A binder at this site has to cover exposed greasy side chains while accommodating the acidic groups scattered among them. The target, a PqqD family protein from Polaromonas sp., presents such a mixture on its strands and a neighbouring helical stretch. The starting design, a 90-residue minibinder, meets it with its first and third helices. All structures and binding outcomes here come from computation, and none has been measured.

Target sequence: MQHVSYELASPDVVGEKFQEGMFILSLKSGKYFDVGNRYVALLKAFESGISVQALKQAAEQIETGAGNQITDAVNKLDFFDLLREVPASIFEVNREVCEEIFAAGSTFHIDSHDDLLELIGADPVHAVDPDTGKIIYQTGT

Starting binder sequence: HRRRRRRRRERREERESLWEAFDALERLARRAFVILFAGEDNAEEIEEELEEAIEELRRELENGEFLSKRELMRAAIDILERFLRRYLRR

Computed backbone of the complex, before any changes:
Amino acid sequence: MQHVSYELASPDVVGEKFQEGMFILSLKSGKYFDVGNRYVALLKAFESGISVQALKQAAEQIETGAGNQITDAVNKLDFFDLLREVPASIFEVNREVCEEIFAAGSTFHIDSHDDLLELIGADPVHAVDPDTGKIIYQTGT
Amino acid sequence: HRRRRRRRRERREERESLWEAFDALERLARRAFVILFAGEDNAEEIEEELEEAIEELRRELENGEFLSKRELMRAAIDILERFLRRYLRR
Repeated sequence: MQHVSYELASPDVVGEKFQEGMFILSLKSGKYFDVGNRYVALLKAFESGISVQALKQAAEQIETGAGNQITDAVNKLDFFDLLREVPASIFEVNREVCEEIFAAGSTFHIDSHDDLLELIGADPVHAVDPDTGKIIYQTGT
Repeated sequence: HRRRRRRRRERREERESLWEAFDALERLARRAFVILFAGEDNAEEIEEELEEAIEELRRELENGEFLSKRELMRAAIDILERFLRRYLRR
């Protein structure tokens, strides 16, 4: 469905901005992320209610194929289960919206760190499926 | 002179960026504490230990122990891991 927007998957995913980007922590996966300012601007556009399709269309007005940068950026965040889909409220935007996103940084940059994963996921015995009796493990997809 | 001034200015800007990253990591750690521990019977003890860990990280940053945001983030992750291991696996 092309009329969706996104937000960080609170409260399981928390983010905090700073001058050069944002730190994101997934409490479900135990992973830390460091994202650049293009991601901060992208997430702010989604928070405003702009649909992913509207951003892709605006990006294509800047340069043929630039919509793929929006798609790839969203797919990376989604791969790490950092996003929740929400209904969009803005379905068309000027190219200047995407120009501001691209100008916020040189690339869509994300680094992931796995140091907390073992600790947060180390107590899977308390999550037993009562129908099967099997241990329920959290998976990234 | 001018090459030396440029390098000093760049180092000052890098330190300022690290302090902003530290502030964000502190806020992130406090939000994680609220989500994970605020309802626990020993929440005050956990909070005091978190405050001590944050203050230790602040002192290390003041002493120039970190050369990059990545190193600072690693140290913050290590604190949270030790902290969570102590309180979630008891």

Each round edits the binder and is compared with the baseline, the best design up to that point.

Q: Round 1 puts leucine in place of Ala24, asparagine in place of Arg27 and glutamine in place of Ile77. Ala24 sits against target Glu16, Phe18 and Phe23. Arg27 pairs with target Glu16 and hydrogen-bonds to the Lys17 backbone, while Ile77 touches target Tyr32 and His113. Would the binder hold on more firmly?

A: No, far less firmly, the prediction says, and no reliable pose emerges. Leucine may crowd a tight spot, asparagine cannot form a salt bridge, and glutamine makes a greasy contact polar. Any of these could matter.

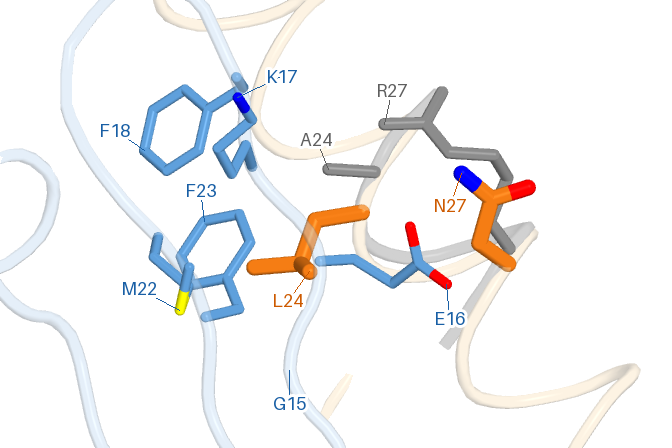
Leucine at 24 and asparagine at 27, overlaid on the earlier pose near target Glu16, Phe18 and Phe23, with old side chains gray, new ones orange and target residues blue. Only one of the repeated predictions is pictured each time, with dashes for its possible hydrogen bonds; only those that persist from model to model count as bonds in the text.

Q: Round 2 brings phenylalanine in place of Leu28, glutamate in place of Met73 and tyrosine in place of Arg74. Leu28 covers target Val14, Gly15, Glu16, Phe23 and Leu25. Met73 meets target Phe23, Asp34 and His113, and Arg74 pairs with target Asp115. Can this variant out-bind the baseline?

A: No, it is predicted to fall far short, with its placement uncertain. Plausibly the ring fits poorly, the glutamate repels target Asp34, or the missing salt bridge matters.

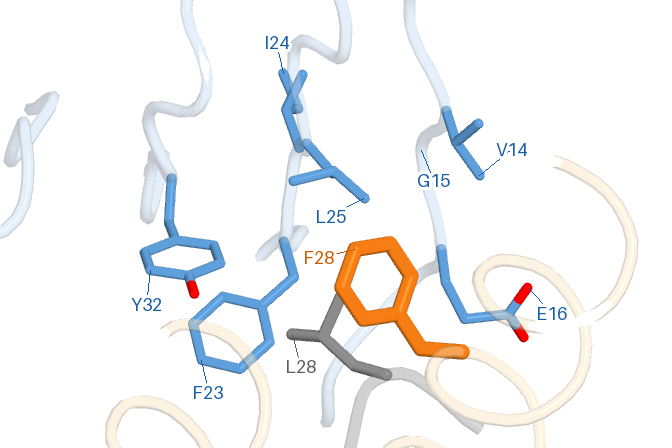
Phenylalanine at 28 near target Val14, Phe23 and Leu25.

Q: Round 3 has proline in place of Ala24, against the target's Phe18 and Phe23, and isoleucine in place of Leu80, which grazes target Tyr32. Would you expect the hold to loosen?

A: Yes, the modelled hold loosens greatly, leaving no dependable pose. Proline lacks the backbone NH that a helix needs, so distortion of the first helix is a reasonable suspicion.

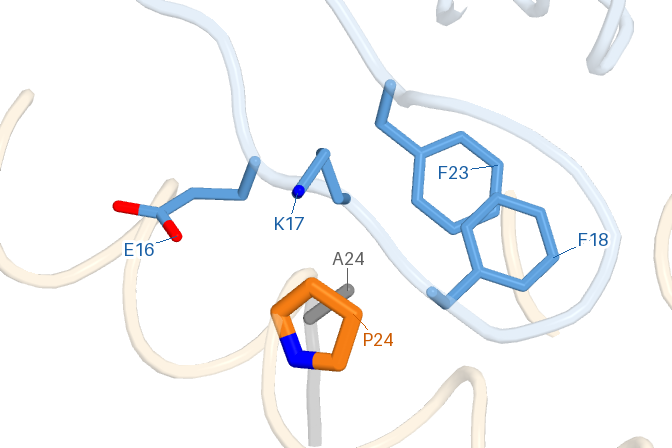
Proline at 24, overlaid on the earlier pose beside target Phe18 and Phe23.

Q: Round 4 uses glutamate in place of Ala24, valine in place of Leu28 and tyrosine in place of Leu84. Ala24 and Leu28 both touch target Glu16 and Phe23, while Leu84 has no lasting contact. How is affinity affected?

A: Predicted affinity drops sharply, and the complex cannot be placed with confidence. Glutamate would bring a larger, acidic group close to target Glu16, and valine may be too short to cover leucine's patch.

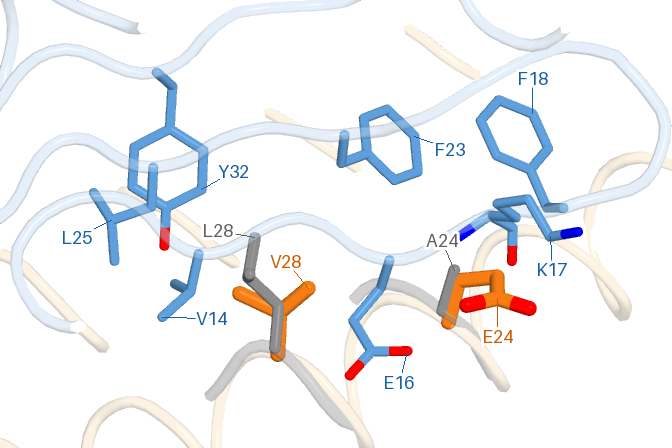
Valine at 28 and glutamate at 24, overlaid on the earlier pose near target Val14, Glu16 and Phe23.

Q: Round 5 tries serine in place of Ala24 and alanine in place of Lys69. Both old residues touch target Phe18 and Phe23, and the lysine also pairs with target Asp34. Does the variant hold on as well as before?

A: No, its computed hold is much weaker, with no trustworthy pose. Serine is small but may be too polar here, while alanine gives up both lysine's reach and its charge. The two effects cannot be separated.

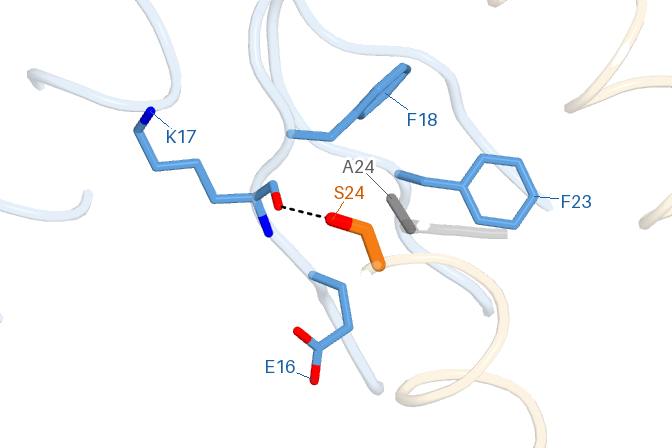
Serine at 24 beside target Glu16, Phe18 and Phe23.

Q: Round 6 sets tyrosine in place of Leu28, methionine in place of Ala32 and threonine in place of Met73. Leu28 and Met73 flank target Phe23, and Ala32 brushes target Leu25 and Leu27. What is the expected outcome?

A: Binding is probably much diminished, and the pose is unresolved. Position 28 has now taken larger and smaller side chains in losing variants, which hints at a need for leucine's shape. Threonine may also lack methionine's reach.

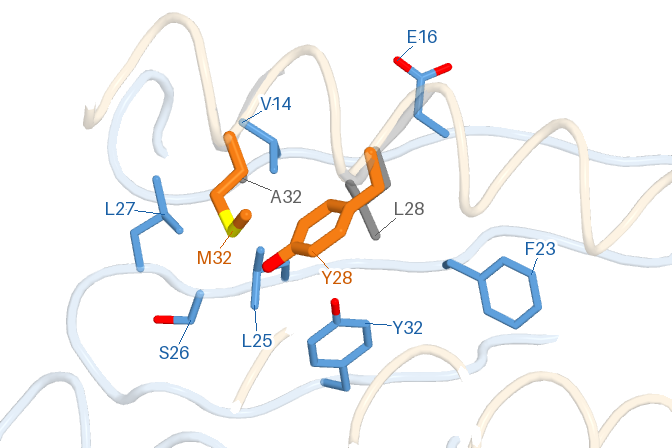
Tyrosine at 28 and methionine at 32, overlaid on the earlier pose near target Phe23, Leu25 and Leu27.

Q: Round 7 puts aspartate in place of Glu20, valine in place of Ala21 and lysine in place of Arg31. The binder's Glu20 touches target Gln19, and Ala21 touches target Phe18 and Phe23. Arg31 meets target Val14, hydrogen-bonds to the Gly15 backbone and pairs with Glu16. Would the grip be firmer?

A: Yes, far firmer in the prediction, and this becomes the baseline. Asp20 adds contact with target Phe18 and a hydrogen bond to the Gln19 backbone. Val21 offers the same rings more nonpolar surface, and Lys31 keeps arginine's polar links. Binder Ser17 loses its hydrogen bond to target Glu20, and Leu28 leaves target Phe23. A closer fit around target Phe18 may explain the gain, though no edit is isolated.

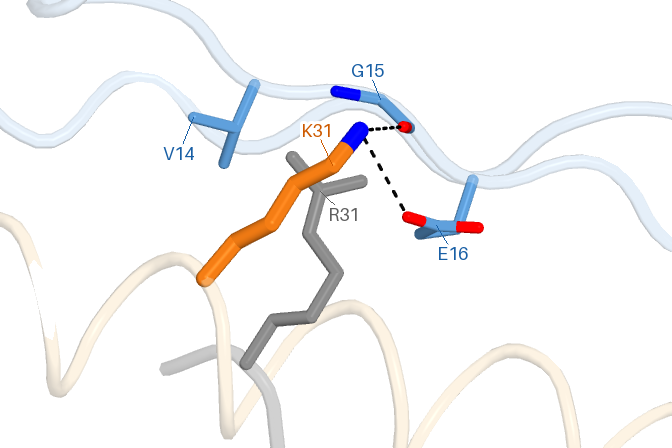
Lysine at 31 with target Val14, Gly15 and Glu16.

Q: Round 8 brings methionine in place of Ile77, which rests on target Tyr32, and methionine in place of Arg82, which has no regular partner. Can the variant out-bind the baseline?

A: Yes, it is predicted to, and both edits carry forward. Met77 still touches target Tyr32, and Met82 remains unengaged. The pose shifts, bringing binder Leu88 against target Ile120. A flexible nonpolar chain may let the third helix settle better, but credit cannot be assigned.

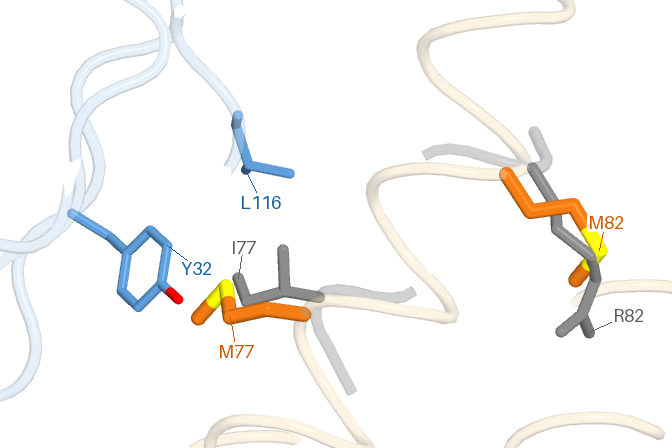
Methionines at 77 and 82, with target Tyr32 and Leu116.

Q: Round 9 has tryptophan in place of the binder's Leu25, which touches target Phe23, and glutamine in place of Glu40, a loop residue without steady contact. Would you expect a looser hold?

A: Yes, the modelled hold loosens. Trp25 only skims target Phe23, and Gln40 finds no partner. In the shifted pose, binder Lys69 leaves target Phe23 and binder Leu88 leaves target Ile120. Tryptophan may be too bulky to seat here.

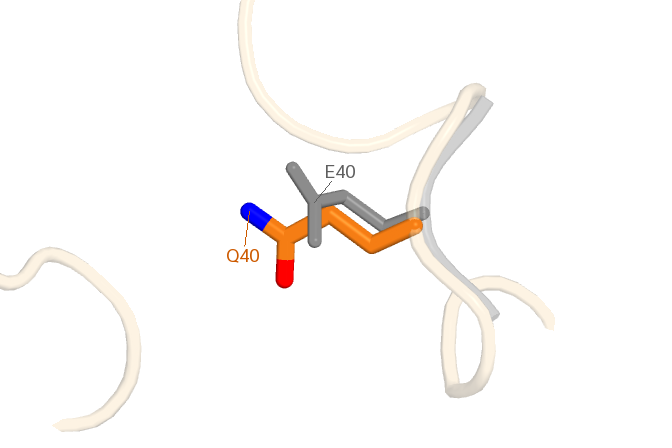
Glutamine at 40, with the old binder overlaid on the new pose and no target residue close enough to draw.

Q: Round 10 uses leucine in place of Lys31, tyrosine in place of Met73 and isoleucine in place of Arg90. Lys31 has its polar links to target Gly15 and Glu16, Met73 spans target Phe23, Tyr32 and His113, and Arg90 touches target Tyr137. What happens to affinity?

A: Computed affinity falls steeply. Leu31 retains only target Val14, Tyr73 retains only Phe23, and Ile90 moves to Ile120. As the pose shifts, binder Lys69 abandons target Phe18, Phe23 and Asp34 to pair with Glu20. Lost polar anchors and an awkward ring at 73 probably contribute.

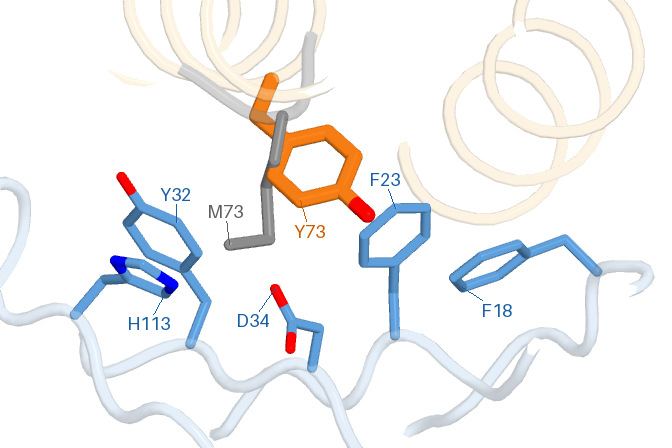
Tyrosine at 73 among target Phe23, Tyr32, Asp34 and His113.

Q: Round 11 tries proline in place of Leu28, which lies over target Val14, Gly15, Glu16 and Leu25, and histidine in place of Leu84, which grazes target Leu116. Does the variant hold on equally well?

A: No, it is predicted to hold far less well, and no convincing pose appears. Proline likely removes leucine's coverage and disturbs the helix too.

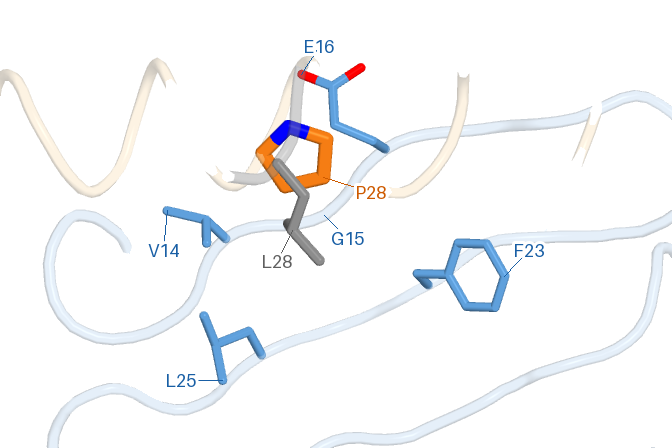
Proline at 28, overlaid on the earlier pose near target Val14, Glu16 and Leu25.

Q: Round 12 sets serine in place of Met77, aspartate in place of Glu81 and glutamate in place of Arg85. Met77 touches target Tyr32, Glu81 touches Leu116 and Leu119, and Arg85 touches Leu119. What outcome is expected?

A: Binding is probably diminished. The pose moves, with Ser77 still against target Tyr32 and Asp81 hydrogen-bonding to it. Glu85 disengages, and binder Leu80 gains contact with that tyrosine as Met73 loses it. The new hydrogen bond apparently cannot repay the lost contact with the target's leucines.

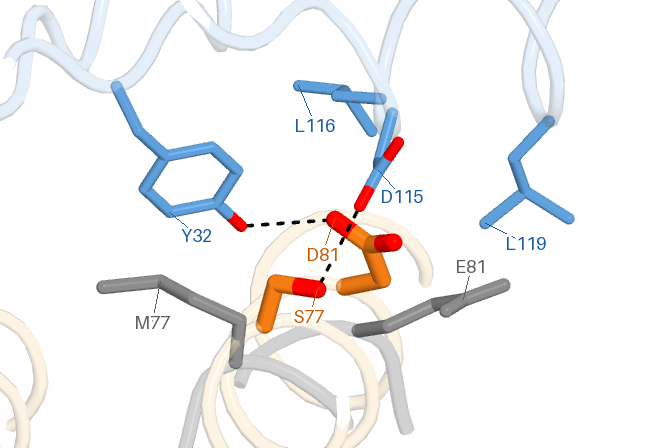
Aspartate at 81 and serine at 77 near target Tyr32, Leu116 and Leu119.

Q: Round 13 puts serine in place of Asp20 and alanine in place of Glu81. Asp20 touches target Phe18 and hydrogen-bonds to the Gln19 backbone, while Glu81 lies against target Leu116 and Leu119. Would the binder hold more firmly?

A: Yes, the prediction is a firmer hold, making this the baseline. Ser20 keeps the backbone bond but leaves target Phe18, and Ala81 touches only Leu119. In the adjusted pose, binder Met77 reaches target Leu116, and Ser17 regains its bond to target Glu20. Binder Arg85 trades target Leu119 for Ile120, which binder Leu88 releases. Removing a carboxylate from beside the leucines plausibly helps.

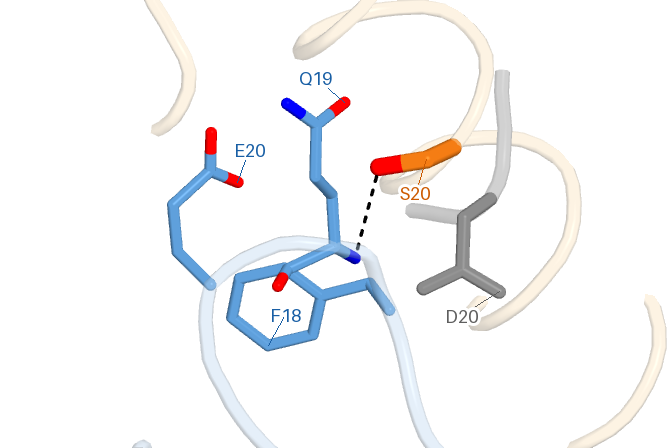
Serine at 20 with target Phe18, Gln19 and Glu20.

Q: Round 14 brings isoleucine in place of Val21, against target Phe18 and Phe23, and glutamate in place of Ala53, on the second helix without steady contact. Can it out-bind the baseline?

A: No, the prediction is roughly a tie, and the baseline stays. Ile21 meets the same rings, Glu53 finds no partner, and binder Lys69 loses target Phe18. Either branched side chain seems adequate at 21.

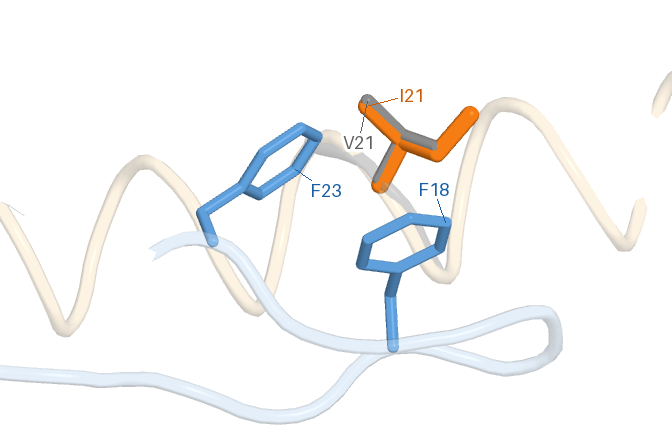
Isoleucine at 21 beside target Phe18 and Phe23.

Q: Round 15 has isoleucine in place of the binder's Glu16, arginine in place of Leu28 and phenylalanine in place of Arg90. That glutamate brushes target Gln19, Leu28 covers the patch around target Val14 and Leu25, and Arg90 now has no steady partner. Would you expect the hold to loosen?

A: Yes, the computed hold is far looser, without a credible pose. Arginine would force a long, charged group into a largely greasy seat, although the other edits may contribute.

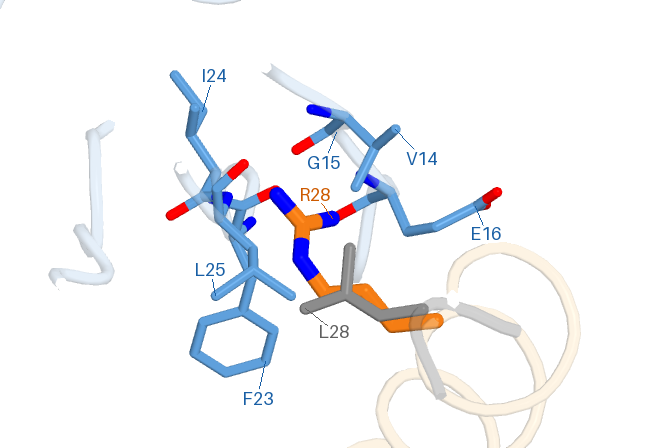
Arginine at 28, overlaid on the earlier pose near target Val14, Glu16 and Leu25.

Q: Round 16 uses aspartate in place of Ser20, which hydrogen-bonds to the target's Gln19 backbone, and glutamate in place of Asp41, an unengaged loop residue. How does affinity respond?

A: Predicted affinity shows no discernible change, so neither edit is kept. Asp20 preserves the bond and regains target Phe18, while Glu41 stays unengaged. Binder Ser17 loses its bond to target Glu20, and Arg85 loses a salt bridge with target Asp123. Since restoring aspartate appears harmless, Ala81 is the likelier source of the gain in round 13.

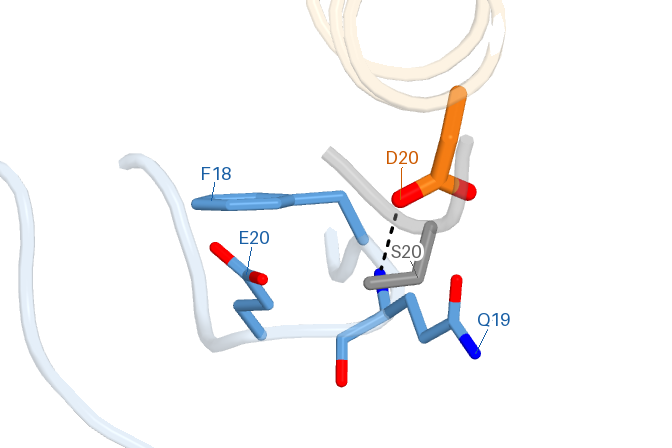
Aspartate at 20 with target Phe18, Gln19 and Glu20.

Q: Round 17 tries glutamate in place of Lys69, proline in place of Met77 and asparagine in place of Arg89. Lys69 lies along target Phe18 and Phe23 and pairs with Asp34. Met77 touches target Tyr32 and Leu116, and Arg89 has no lasting contact. Is the hold as good as before?

A: No, the modelled hold is weaker. Glu69 merely grazes target Phe18 and Glu20, Pro77 keeps only Tyr32, and Asn89 skims Ile120. The pose shifts, creating contacts with target Lys134 and Tyr137 but pulling binder Met73 off target Tyr32 and His113. Charge reversal near target Asp34 and proline within the helix are both plausible causes.

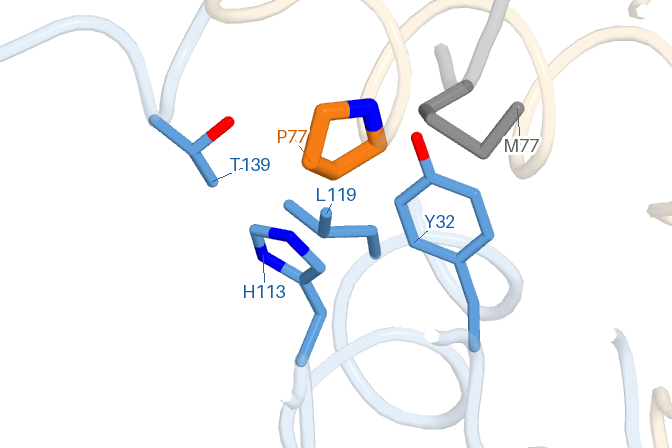
Proline at 77 near target Tyr32, His113 and Leu119, with the old binder overlaid on the new pose.

Q: Round 18 sets isoleucine in place of Val21, against target Phe18 and Phe23, and alanine in place of the unengaged Arg89. What is the expected outcome?

A: Binding is probably unchanged, and the baseline stands. Ile21 again touches both rings, and Ala89 brushes target His126. Binder Arg85 loses target Ile120 and its salt bridge with Asp123, suggesting that these contacts are dispensable.

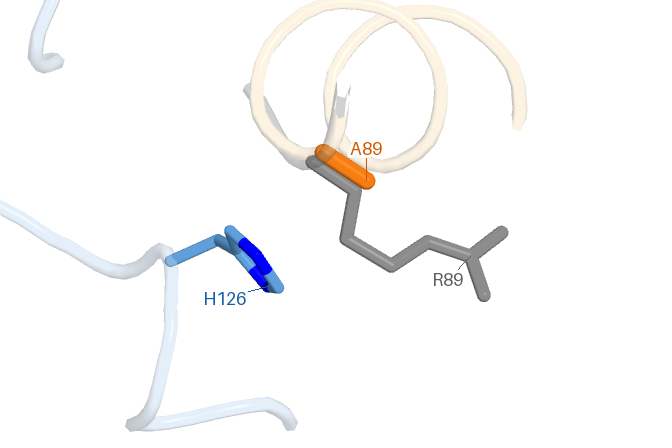
Alanine at 89 near target His126, with the old binder overlaid on the new pose.

Q: Round 19 puts isoleucine in place of the binder's Glu16, threonine in place of Ser20 and histidine in place of Met77. The glutamate grazes target Gln19, Ser20 hydrogen-bonds to that residue's backbone, and Met77 spans target Tyr32 and Leu116. Would the grip be firmer?

A: No, it is predicted to be far less firm. Ile16 still grazes target Gln19, Thr20 touches it without the hydrogen bond, and His77 keeps only target Tyr32. Binder Arg85 also loses target Asp123. The missing backbone bond and a stiffer, more polar residue at 77 may matter, though the contacts only partly explain so large a drop.

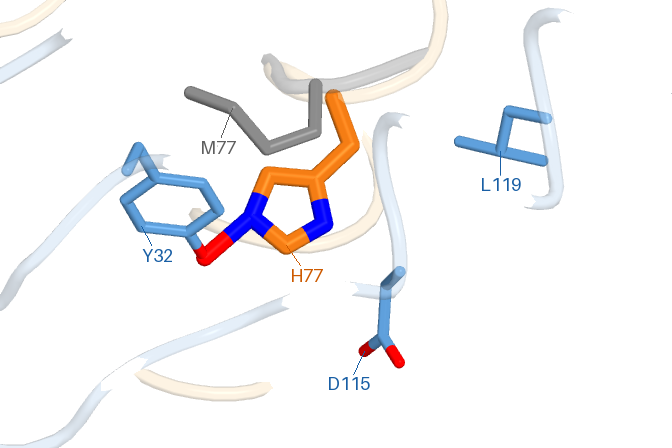
Histidine at 77 near target Tyr32, Asp115 and Leu119, with the old binder overlaid on the new pose.

The best design is the one from round 13, predicted to bind far better than the start and with a confidently modelled interface. It carries Ser20, Val21, Lys31, Met77, Ala81 and Met82.

Final binder sequence: HRRRRRRRRERREERESLWSVFDALERLARKAFVILFAGEDNAEEIEEELEEAIEELRRELENGEFLSKRELMRAAMDILAMFLRRYLRR

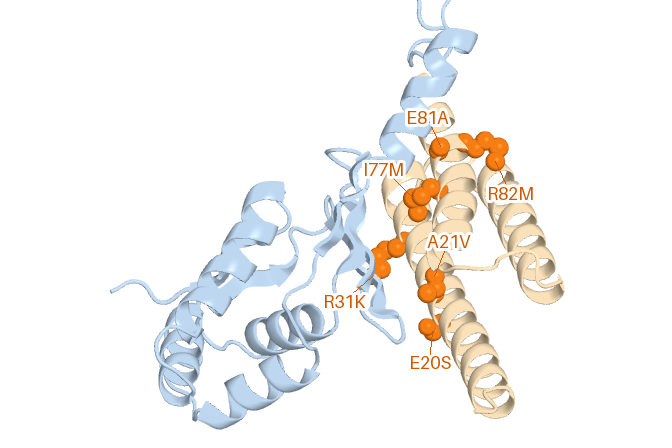
The final complex, with the target pale blue, the binder pale orange and side chains that differ from the start as orange spheres.

On the binder's first helix, the predictions favor closely fitted nonpolar side chains. Valine or isoleucine at 21, alanine at 24 and leucine at 25 cover the target's Phe18 and Phe23 patch, while leucine at 28 covers target Val14 and Leu25. Every variant that changed 24 or 28 fared far worse, though always with other edits present. Around this core, the favored designs have serine or aspartate at 20 bonding to the target's Gln19 backbone, and positive residues at 27, 31 and 69 pairing with target Glu16 and Asp34.

On the third helix, the predictions favor flexible, greasy methionines at 73 and 77 across target Phe23, Tyr32, His113 and Leu116, with a small, uncharged residue at 81 beside target Leu119. They argue against proline in either contact helix, bulky rings at 25, 28 or 73, polar replacements at 24, 28, 73 or 77, and removing the positive charges that face target Glu16 and Asp34.